The target is an exonuclease domain-containing protein from Bifidobacterium. Its binding site combines an exposed strand edge with neighbouring helices and loops, mixing leucines with charged side chains.

Target sequence: MDTLLWIDVETTGLDPDSDALLEIGMLYTDGGLHPIDAPLDLVLRWDGTPDDFIKGMHGPNGLLDACRHGLEPKEAYRLAGEYAHRREALVAGSTVRFDRGMLDAHDPRILAGLGHRSLDVSALDEAARLWNPACRNARPERTTDHRCLHCLDDSIRLARHYRTLMEDACTASRND

The starting design is a 76-residue minibinder: MREYVFVVLLANGGIHNGAADLPDFDDPEDVAEAVREAVEAALPGYEVADVRAFPANEDSRDRSAEAVRAFLEATR

This is the structural model for those sequences.
Amino acid sequence: MDTLLWIDVETTGLDPDSDALLEIGMLYTDGGLHPIDAPLDLVLRWDGTPDDFIKGMHGPNGLLDACRHGLEPKEAYRLAGEYAHRREALVAGSTVRFDRGMLDAHDPRILAGLGHRSLDVSALDEAARLWNPACRNARPERTTDHRCLHCLDDSIRLARHYRTLMEDACTASRND
Amino acid sequence: MREYVFVVLLANGGIHNGAADLPDFDDPEDVAEAVREAVEAALPGYEVADVRAFPANEDSRDRSAEAVRAFLEATR
């Protein structure tokens, strides 16, 4: 299948059973990494009391303030699920097992029926660190503000980097 | 300053919801322009095509969900 569903979540922490989803981002691309649908970015209501980790992560980026008036979680899950089933797609992202685990724990219907495999750009990062550190060191700058639209852009830009450098590395090897 | 909740349609068709403290404008078009400016500053690289903004109150989440659904239907 040529279509990718890029996902990213922002959360109060790493535990799927006890931490909340704060933001859900989704975006489709084709296999050439060109966007083919509009992105979805949903901020969810969260009424909890932030600890220092959450304040540091989501205070400066405005997400904590936005969550006071975010969508009800069950409604956001339904909207995300509707988006995620618009097309058959391979799930993609950065360390995307985390995002899949969080979404599945909160509402397994969101990604229901999508295959278990993923295109994980963090795996490409680790391969580059081990086998071509020059390619890894040439990575594009990242926004790194822990907001889903920017994180999705960062992931897709990183995927494009490794696709281009893989193509170039094969060409260079042939010419030597 | 007044707290608003909003849903925007981005020029690429993307949908984003949020909240912001904005000046207490009388004219809805001024609110929409302030939301556009805030979103475009926070999300560089994205342009806003349409805005739904509401004063923050008990109804704001329902109105936001309705706006998200309307934009989703428009992009089917």

The binder's second strand pairs with the target's backbone at Pro39 and Asp41, while its second helix lies across target Glu72, Glu75 and Leu79. Nothing here is measured: every structure and every change in binding is a model's prediction.

The first candidate puts threonine in place of Ala56, a binder loop residue that grazes target His69. Is it an improvement over the starting design?

Prediction: No, it's on par. Threonine rests more fully against His69, but the added contact brings no computed advantage, and the starting design remains the running best.

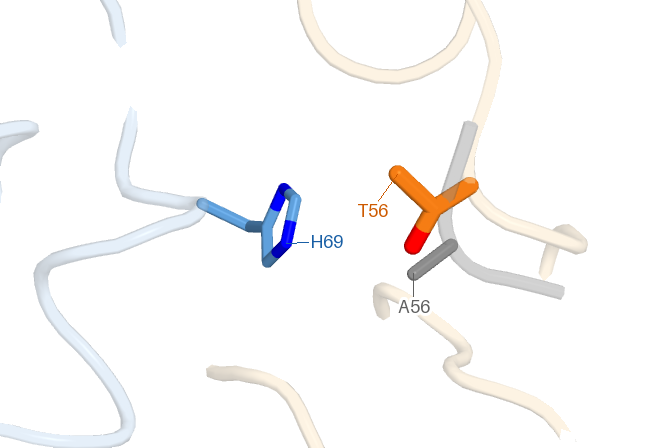
Threonine in place of binder Ala56 beside target His69, with the old side chain gray, the new one orange and the target blue. Each close-up shows one of several predicted models, with close polar atoms joined by dashes; the text goes by what most predictions agree on, which may be fewer bonds.

Asn17, on the binder's second strand, nestles against target Leu42, Val43 and Leu71 and hydrogen-bonds to the Val43 backbone. What does tyrosine in place of Asn17 mean for target engagement?

Prediction: Probably weaker engagement. No reliable bound arrangement emerges, so the new contacts are unknown. A bulky ring may fit poorly where a small amide meets the target's backbone.

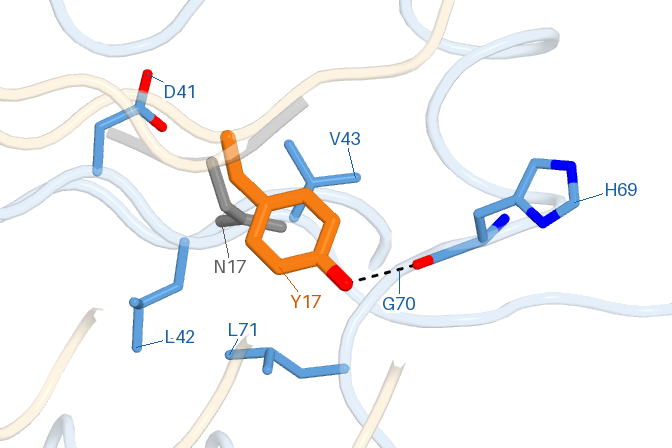
Tyrosine in place of binder Asn17, with target Leu42, Val43 and Leu71.

Glutamate in place of Asn17 changes that same binder amide, while glycine in place of Ala56 removes the loop's methyl group near target His69. Does the pair compromise recognition?

Prediction: Yes, modelled recognition is badly compromised, with no trustworthy placement of the binder. A charge beside the target's leucines could be costly, and glycine could loosen the loop, but their effects can't be separated.

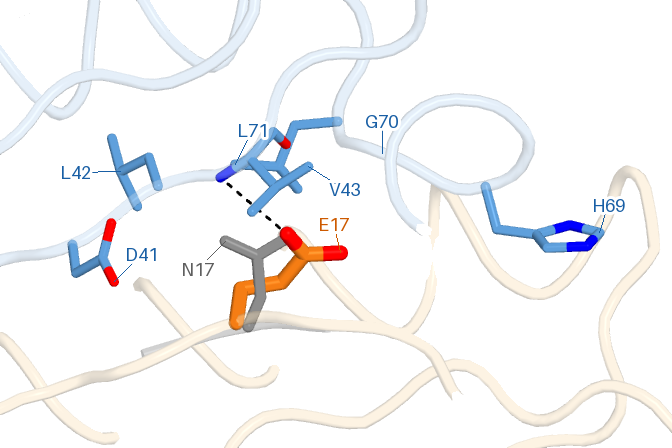
Glutamate in place of binder Asn17, with target Asp41, Leu42, Val43 and Leu71.

Val68, on the binder's second helix, leans on target Leu42 and Leu79. How does binding shift, if at all, with asparagine in place of Val68 and glutamine in place of Asn17, the partner of target Val43?

Prediction: It is expected to shift downward. The bound geometry is uncertain. Either a polar group facing two leucines or a longer amide on the strand might be responsible.

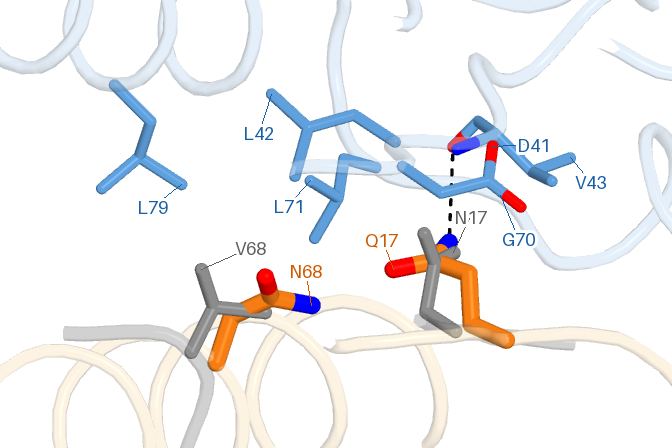
Glutamine and asparagine in place of binder Asn17 and Val68, with target Leu42, Val43 and Leu79.

On the same binder helix, Ala65 touches target Glu75. Is leucine in place of Ala65 an improvement over the running best?

Prediction: Yes, a large improvement in computed binding. Leucine reaches target Leu79 as well as Glu75, probably covering surface that a methyl group leaves open. The gain comes despite lost contacts from binder Ile15, Val68 and Leu72 to target Leu40, Leu42 and Arg86, respectively. This candidate becomes the running best.

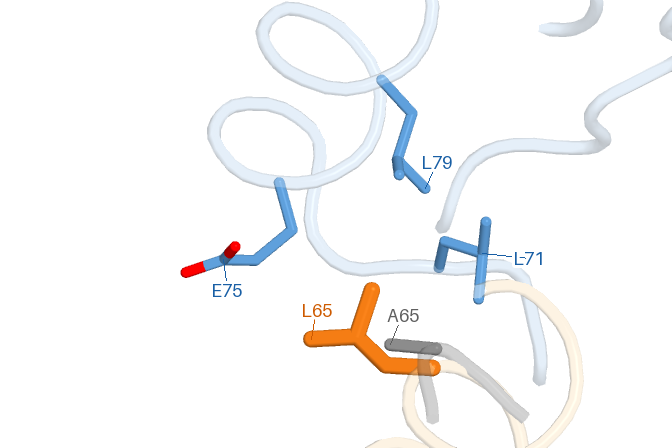
Leucine in place of binder Ala65, with target Leu71, Glu75 and Leu79.

Arg61, on the binder's second helix, forms a salt bridge with target Glu72, hydrogen-bonds to the Arg68 backbone and lies against Arg45 and Gly70. Binder Ala56 now rests on target His69. What follows for engagement from threonine in place of Arg61 and histidine in place of Ala56?

Prediction: Probably weaker engagement. The histidine gains a hydrogen bond to His69, but threonine only skims Glu72. Losing arginine's network likely outweighs the new bond.

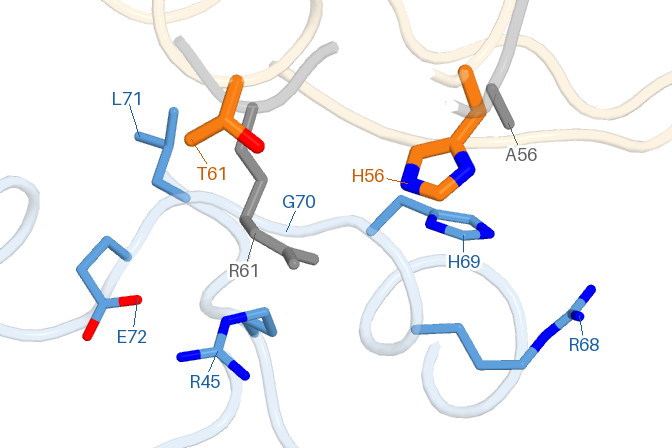
Threonine and histidine in place of binder Arg61 and Ala56, with target Arg45, His69 and Glu72.

Leu72, late in the binder's second helix, lightly touches target Leu40, Leu79 and Arg86. Is recognition compromised by glutamine in place of Leu72 together with glycine in place of Ala56, beside target His69?

Prediction: Yes, modelled recognition suffers. Glutamine keeps only a faint contact with Leu79, and glycine hardly reaches His69. Both replacements remove nonpolar surface, which may explain the decline.

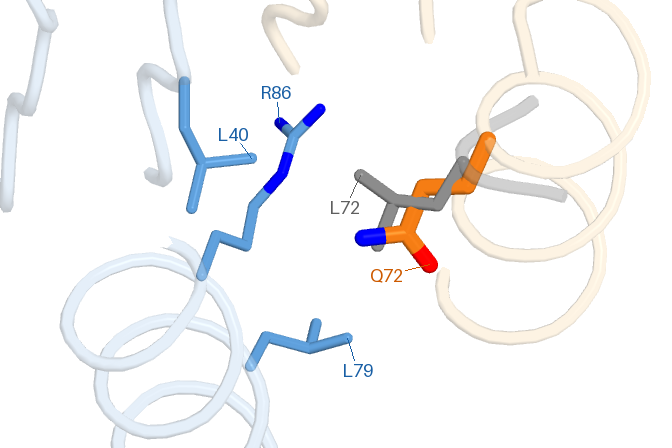
Glutamine in place of binder Leu72, with target Leu40, Leu79 and Arg86.

Ala42 in the binder's first helix and Pro44 in the following loop both brush target His150. Which way does binding move, if at all, with isoleucine in place of Ala42 and serine in place of Pro44?

Prediction: Computed binding moves sharply upward, and both replacements join the running best. Isoleucine lightly touches target Asn61, Asp145, Arg147 and His150, while serine's backbone hydrogen-bonds to His150. Broader coverage or a more accommodating loop could help, though neither replacement can claim the credit alone.

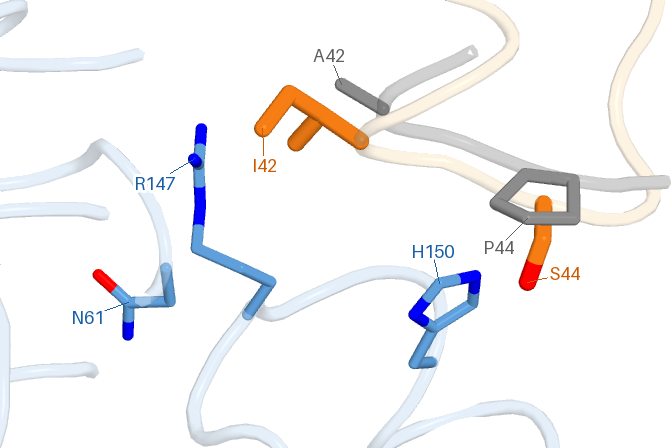
Isoleucine and serine in place of binder Ala42 and Pro44, with target Asn61, Arg147 and His150.

His16, on the binder's second strand, touches and hydrogen-bonds to target Asp41, while binder Ala56 just reaches target His69. Does phenylalanine in place of His16, with asparagine in place of Ala56, improve on the running best?

Prediction: No, it's a step backward. Phenylalanine contacts target Asp41 and Arg147 but cannot supply the hydrogen bond, and asparagine still only grazes His69. The carboxylate of Asp41 plausibly prefers a polar partner.

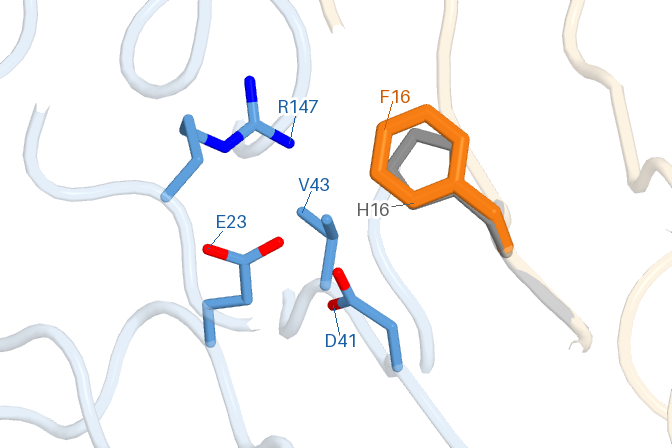
Phenylalanine in place of binder His16, with target Asp41 and Arg147.

Binder loop residue Asn12 sits against target Pro39, and Gly14, on the second strand, skims target Ala38 and Pro39. What happens to engagement with methionine in place of Asn12 and valine in place of Gly14?

Prediction: Probably much weaker engagement. The model finds no dependable way to seat the binder. Valine may crowd the strand pairing, or the loop may need its asparagine.

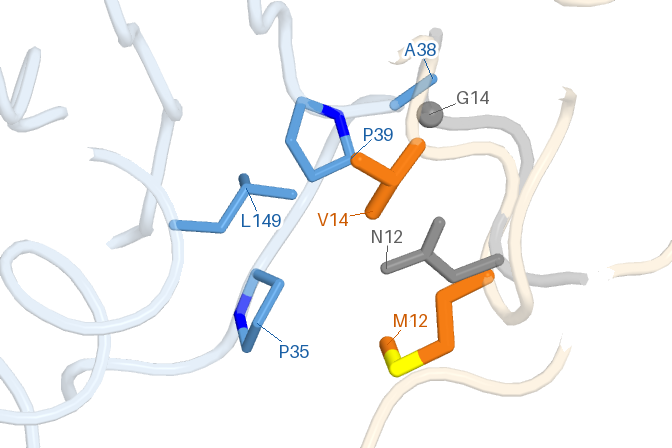
Valine and methionine in place of binder Gly14 and Asn12, with target Ala38, Pro39 and Leu149.

Does tyrosine in place of Asn12 alone, at the binder loop's contact with target Pro39, compromise recognition?

Prediction: Yes, severely in the model. Tyrosine loses Pro39 and merely brushes target Ala38, although binder Val68 picks up target Leu71. Since the methionine-containing candidate also fares poorly, this loop may be best served by a compact polar residue.

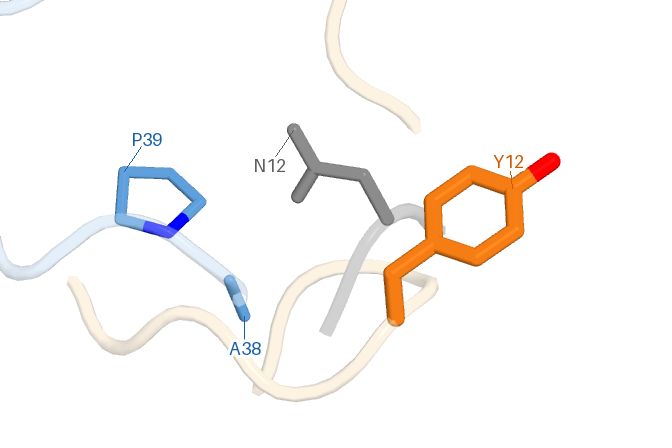
Tyrosine in place of binder Asn12, with target Ala38 and Pro39.

The binder's own Ala38, in its first helix, has no consistent target contact, and Ser64, in its second, grazes target Leu71. How does binding respond to tyrosine in place of Ala38 and alanine in place of Ser64?

Prediction: It is expected to shift upward, and both are carried forward. Tyrosine just reaches target Gly62, alanine still grazes Leu71, and binder Arg61 settles against target Gly70. These modest contacts don't clearly explain the gain, though alanine's preference for helices might contribute.

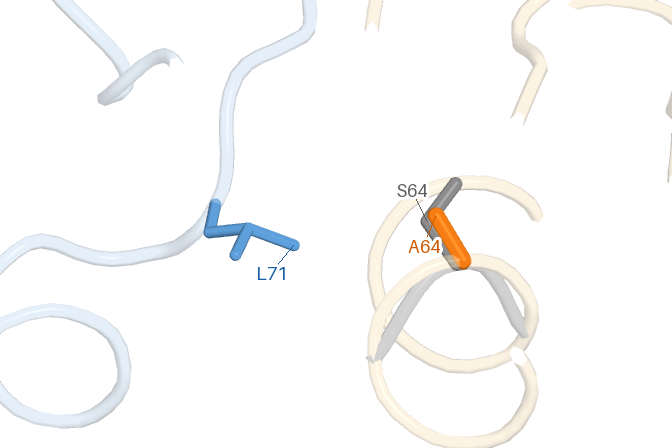
Alanine in place of binder Ser64, with target Leu71.

Binder Asn17 still bonds to the target's Val43 backbone, while binder Arg61 bonds to the backbone of target Arg68 and Gly70 and pairs with Glu72. Is glutamine in place of Asn17, with serine in place of Arg61, an improvement?

Prediction: No, it's a big step backward. Glutamine preserves asparagine's contacts, but serine keeps only the Gly70 bond, and binder Ile15 loses its backbone bonds to target Pro39 and Asp41. The longer amide may displace the strand, the missing arginine may matter, or both.

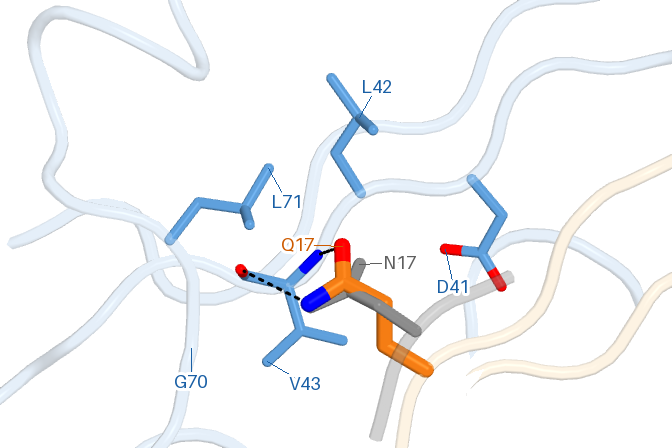
Glutamine in place of binder Asn17, with target Leu42, Val43 and Leu71.

Binder Gly14 lies close to target Ala38 and Pro39, and the backbone of binder Ser44 bonds to target His150. What would asparagine in place of Gly14 and tyrosine in place of Ser44 do to engagement?

Prediction: Probably much weaker engagement. Asparagine meets target Pro39 and Leu149 and bonds to the Asp41 backbone; tyrosine keeps the His150 bond and adds target Thr143. Yet binder Asn12 loses its packing with Pro39, and binder Ile15 its backbone bond there. A side chain at position 14 may disturb the strand pairing.

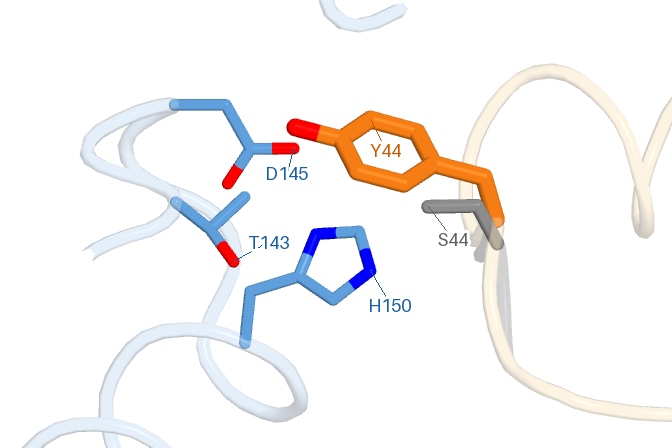
Tyrosine in place of binder Ser44, with target Thr143, Asp145 and His150.

Alanine in place of Ile42 and proline in place of Ser44 restore the binder's original residues where it now meets target Asn61, Asp145, Arg147 and His150. Does this compromise recognition?

Prediction: Yes, modelled recognition falls steeply. Alanine retains only a slight touch on His150. Proline makes the same backbone bond to His150 as serine, so that bond is unlikely to explain the difference. Isoleucine's reach or the loop's flexibility seems more plausible.

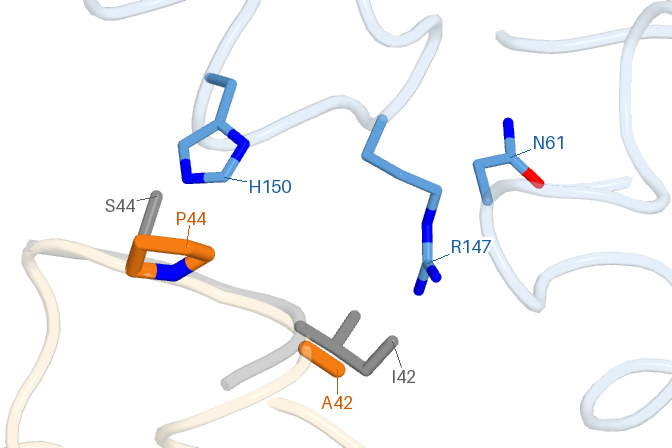
Alanine and proline in place of binder Ile42 and Ser44, with target Asn61, Arg147 and His150.

In the running best, Leu65 on the second helix lies against target Glu75. How does binding shift, if at all, with glutamine in place of Leu65?

Prediction: Computed binding doesn't appreciably shift, so leucine stays. Glutamine contacts target Leu71 and Glu75 and hydrogen-bonds to the Glu72 backbone. That a polar residue does about as well suggests reach matters more here than a purely oily surface.

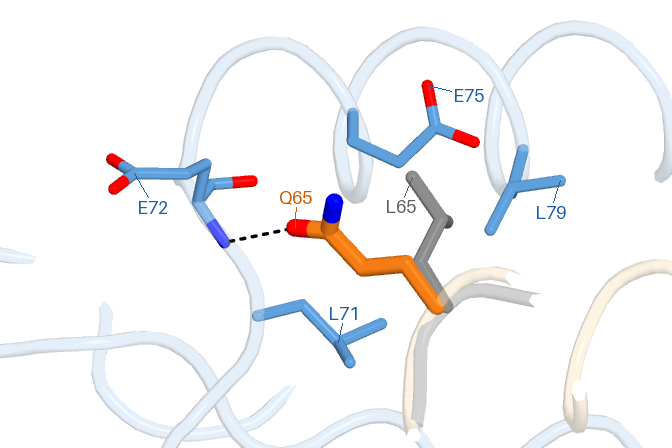
Glutamine in place of binder Leu65, with target Leu71, Glu72 and Glu75.

Binder loop residue Tyr46 rests on target Leu149 and Asp153 and hydrogen-bonds to the latter. Does arginine in place of Tyr46, with valine in place of Asn17 opposite target Val43, improve on the running best?

Prediction: No, it's a large step backward, with no credible bound structure to inspect. Valine's side chain cannot hydrogen-bond to the target's backbone, and arginine, despite its attraction to aspartate, may not reproduce the ring's fit. Either could account for the result.

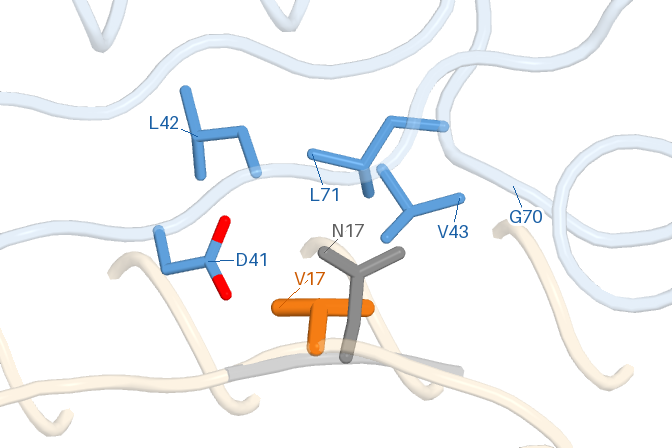
Valine in place of binder Asn17, with target Leu42, Val43 and Leu71.

Ile15, on the binder's second strand, pairs through its backbone with target Pro39 and Asp41, while binder Leu65 meets target Glu75. What is the consequence for engagement of phenylalanine in place of Ile15 and valine in place of Leu65?

Prediction: Probably far weaker engagement. Phenylalanine presses against target Leu40 and Leu42, but the backbone bonds disappear, and valine only skims target Leu71. The ring may pry the strands apart, and valine may be too short.

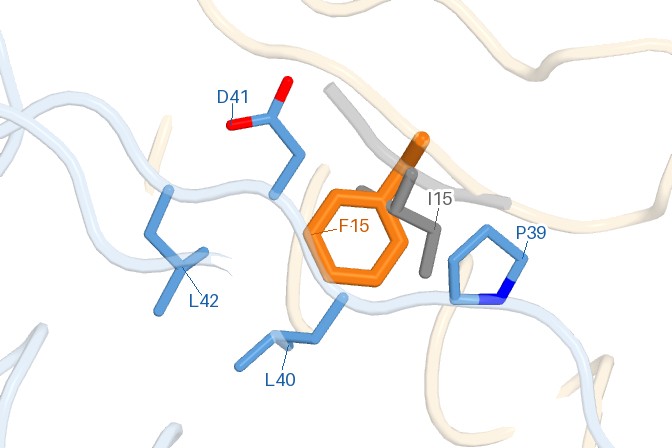
Phenylalanine in place of binder Ile15, with target Pro39, Leu40, Asp41 and Leu42.

The best design overall carries Tyr38, Ile42, Ser44, Ala64 and Leu65. Its interface is modelled with confidence, and it is predicted to bind far better than the starting design.

Final sequence: MREYVFVVLLANGGIHNGAADLPDFDDPEDVAEAVREYVEAILSGYEVADVRAFPANEDSRDRALEAVRAFLEATR

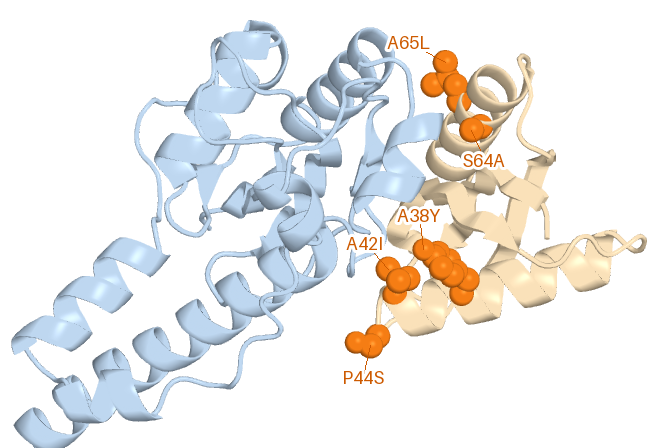
The whole final complex, with the target pale blue, the binder pale orange and the side chains that differ from the start as orange spheres.

For this target, the predictions favor an undisturbed strand pairing. On the binder, that means Ile15 backbone-bonded to target Pro39 and Asp41, a hydrogen-bonding His16 facing Asp41, and the short amide of Asn17 at the target's Val43 backbone, with compact Asn12 and Gly14 leading in.

Around that strand, they favor a long, positive binder Arg61 by target Glu72, a side chain with the reach of leucine or glutamine at binder position 65 by target Glu75, and the ring and hydroxyl of binder Tyr46 at target Leu149 and Asp153. The binder's Ile42 with Ser44, and Tyr38 with Ala64, are supported only as pairs.

The clearest thing to avoid is a bulky tyrosine at binder position 12 or 17. Candidates with paired replacements also argue, less directly, against enlarging positions 14 and 15, shortening 61, or making 68 and 72 polar. Extra contacts are not predicted to pay when they come at the expense of the backbone pairing.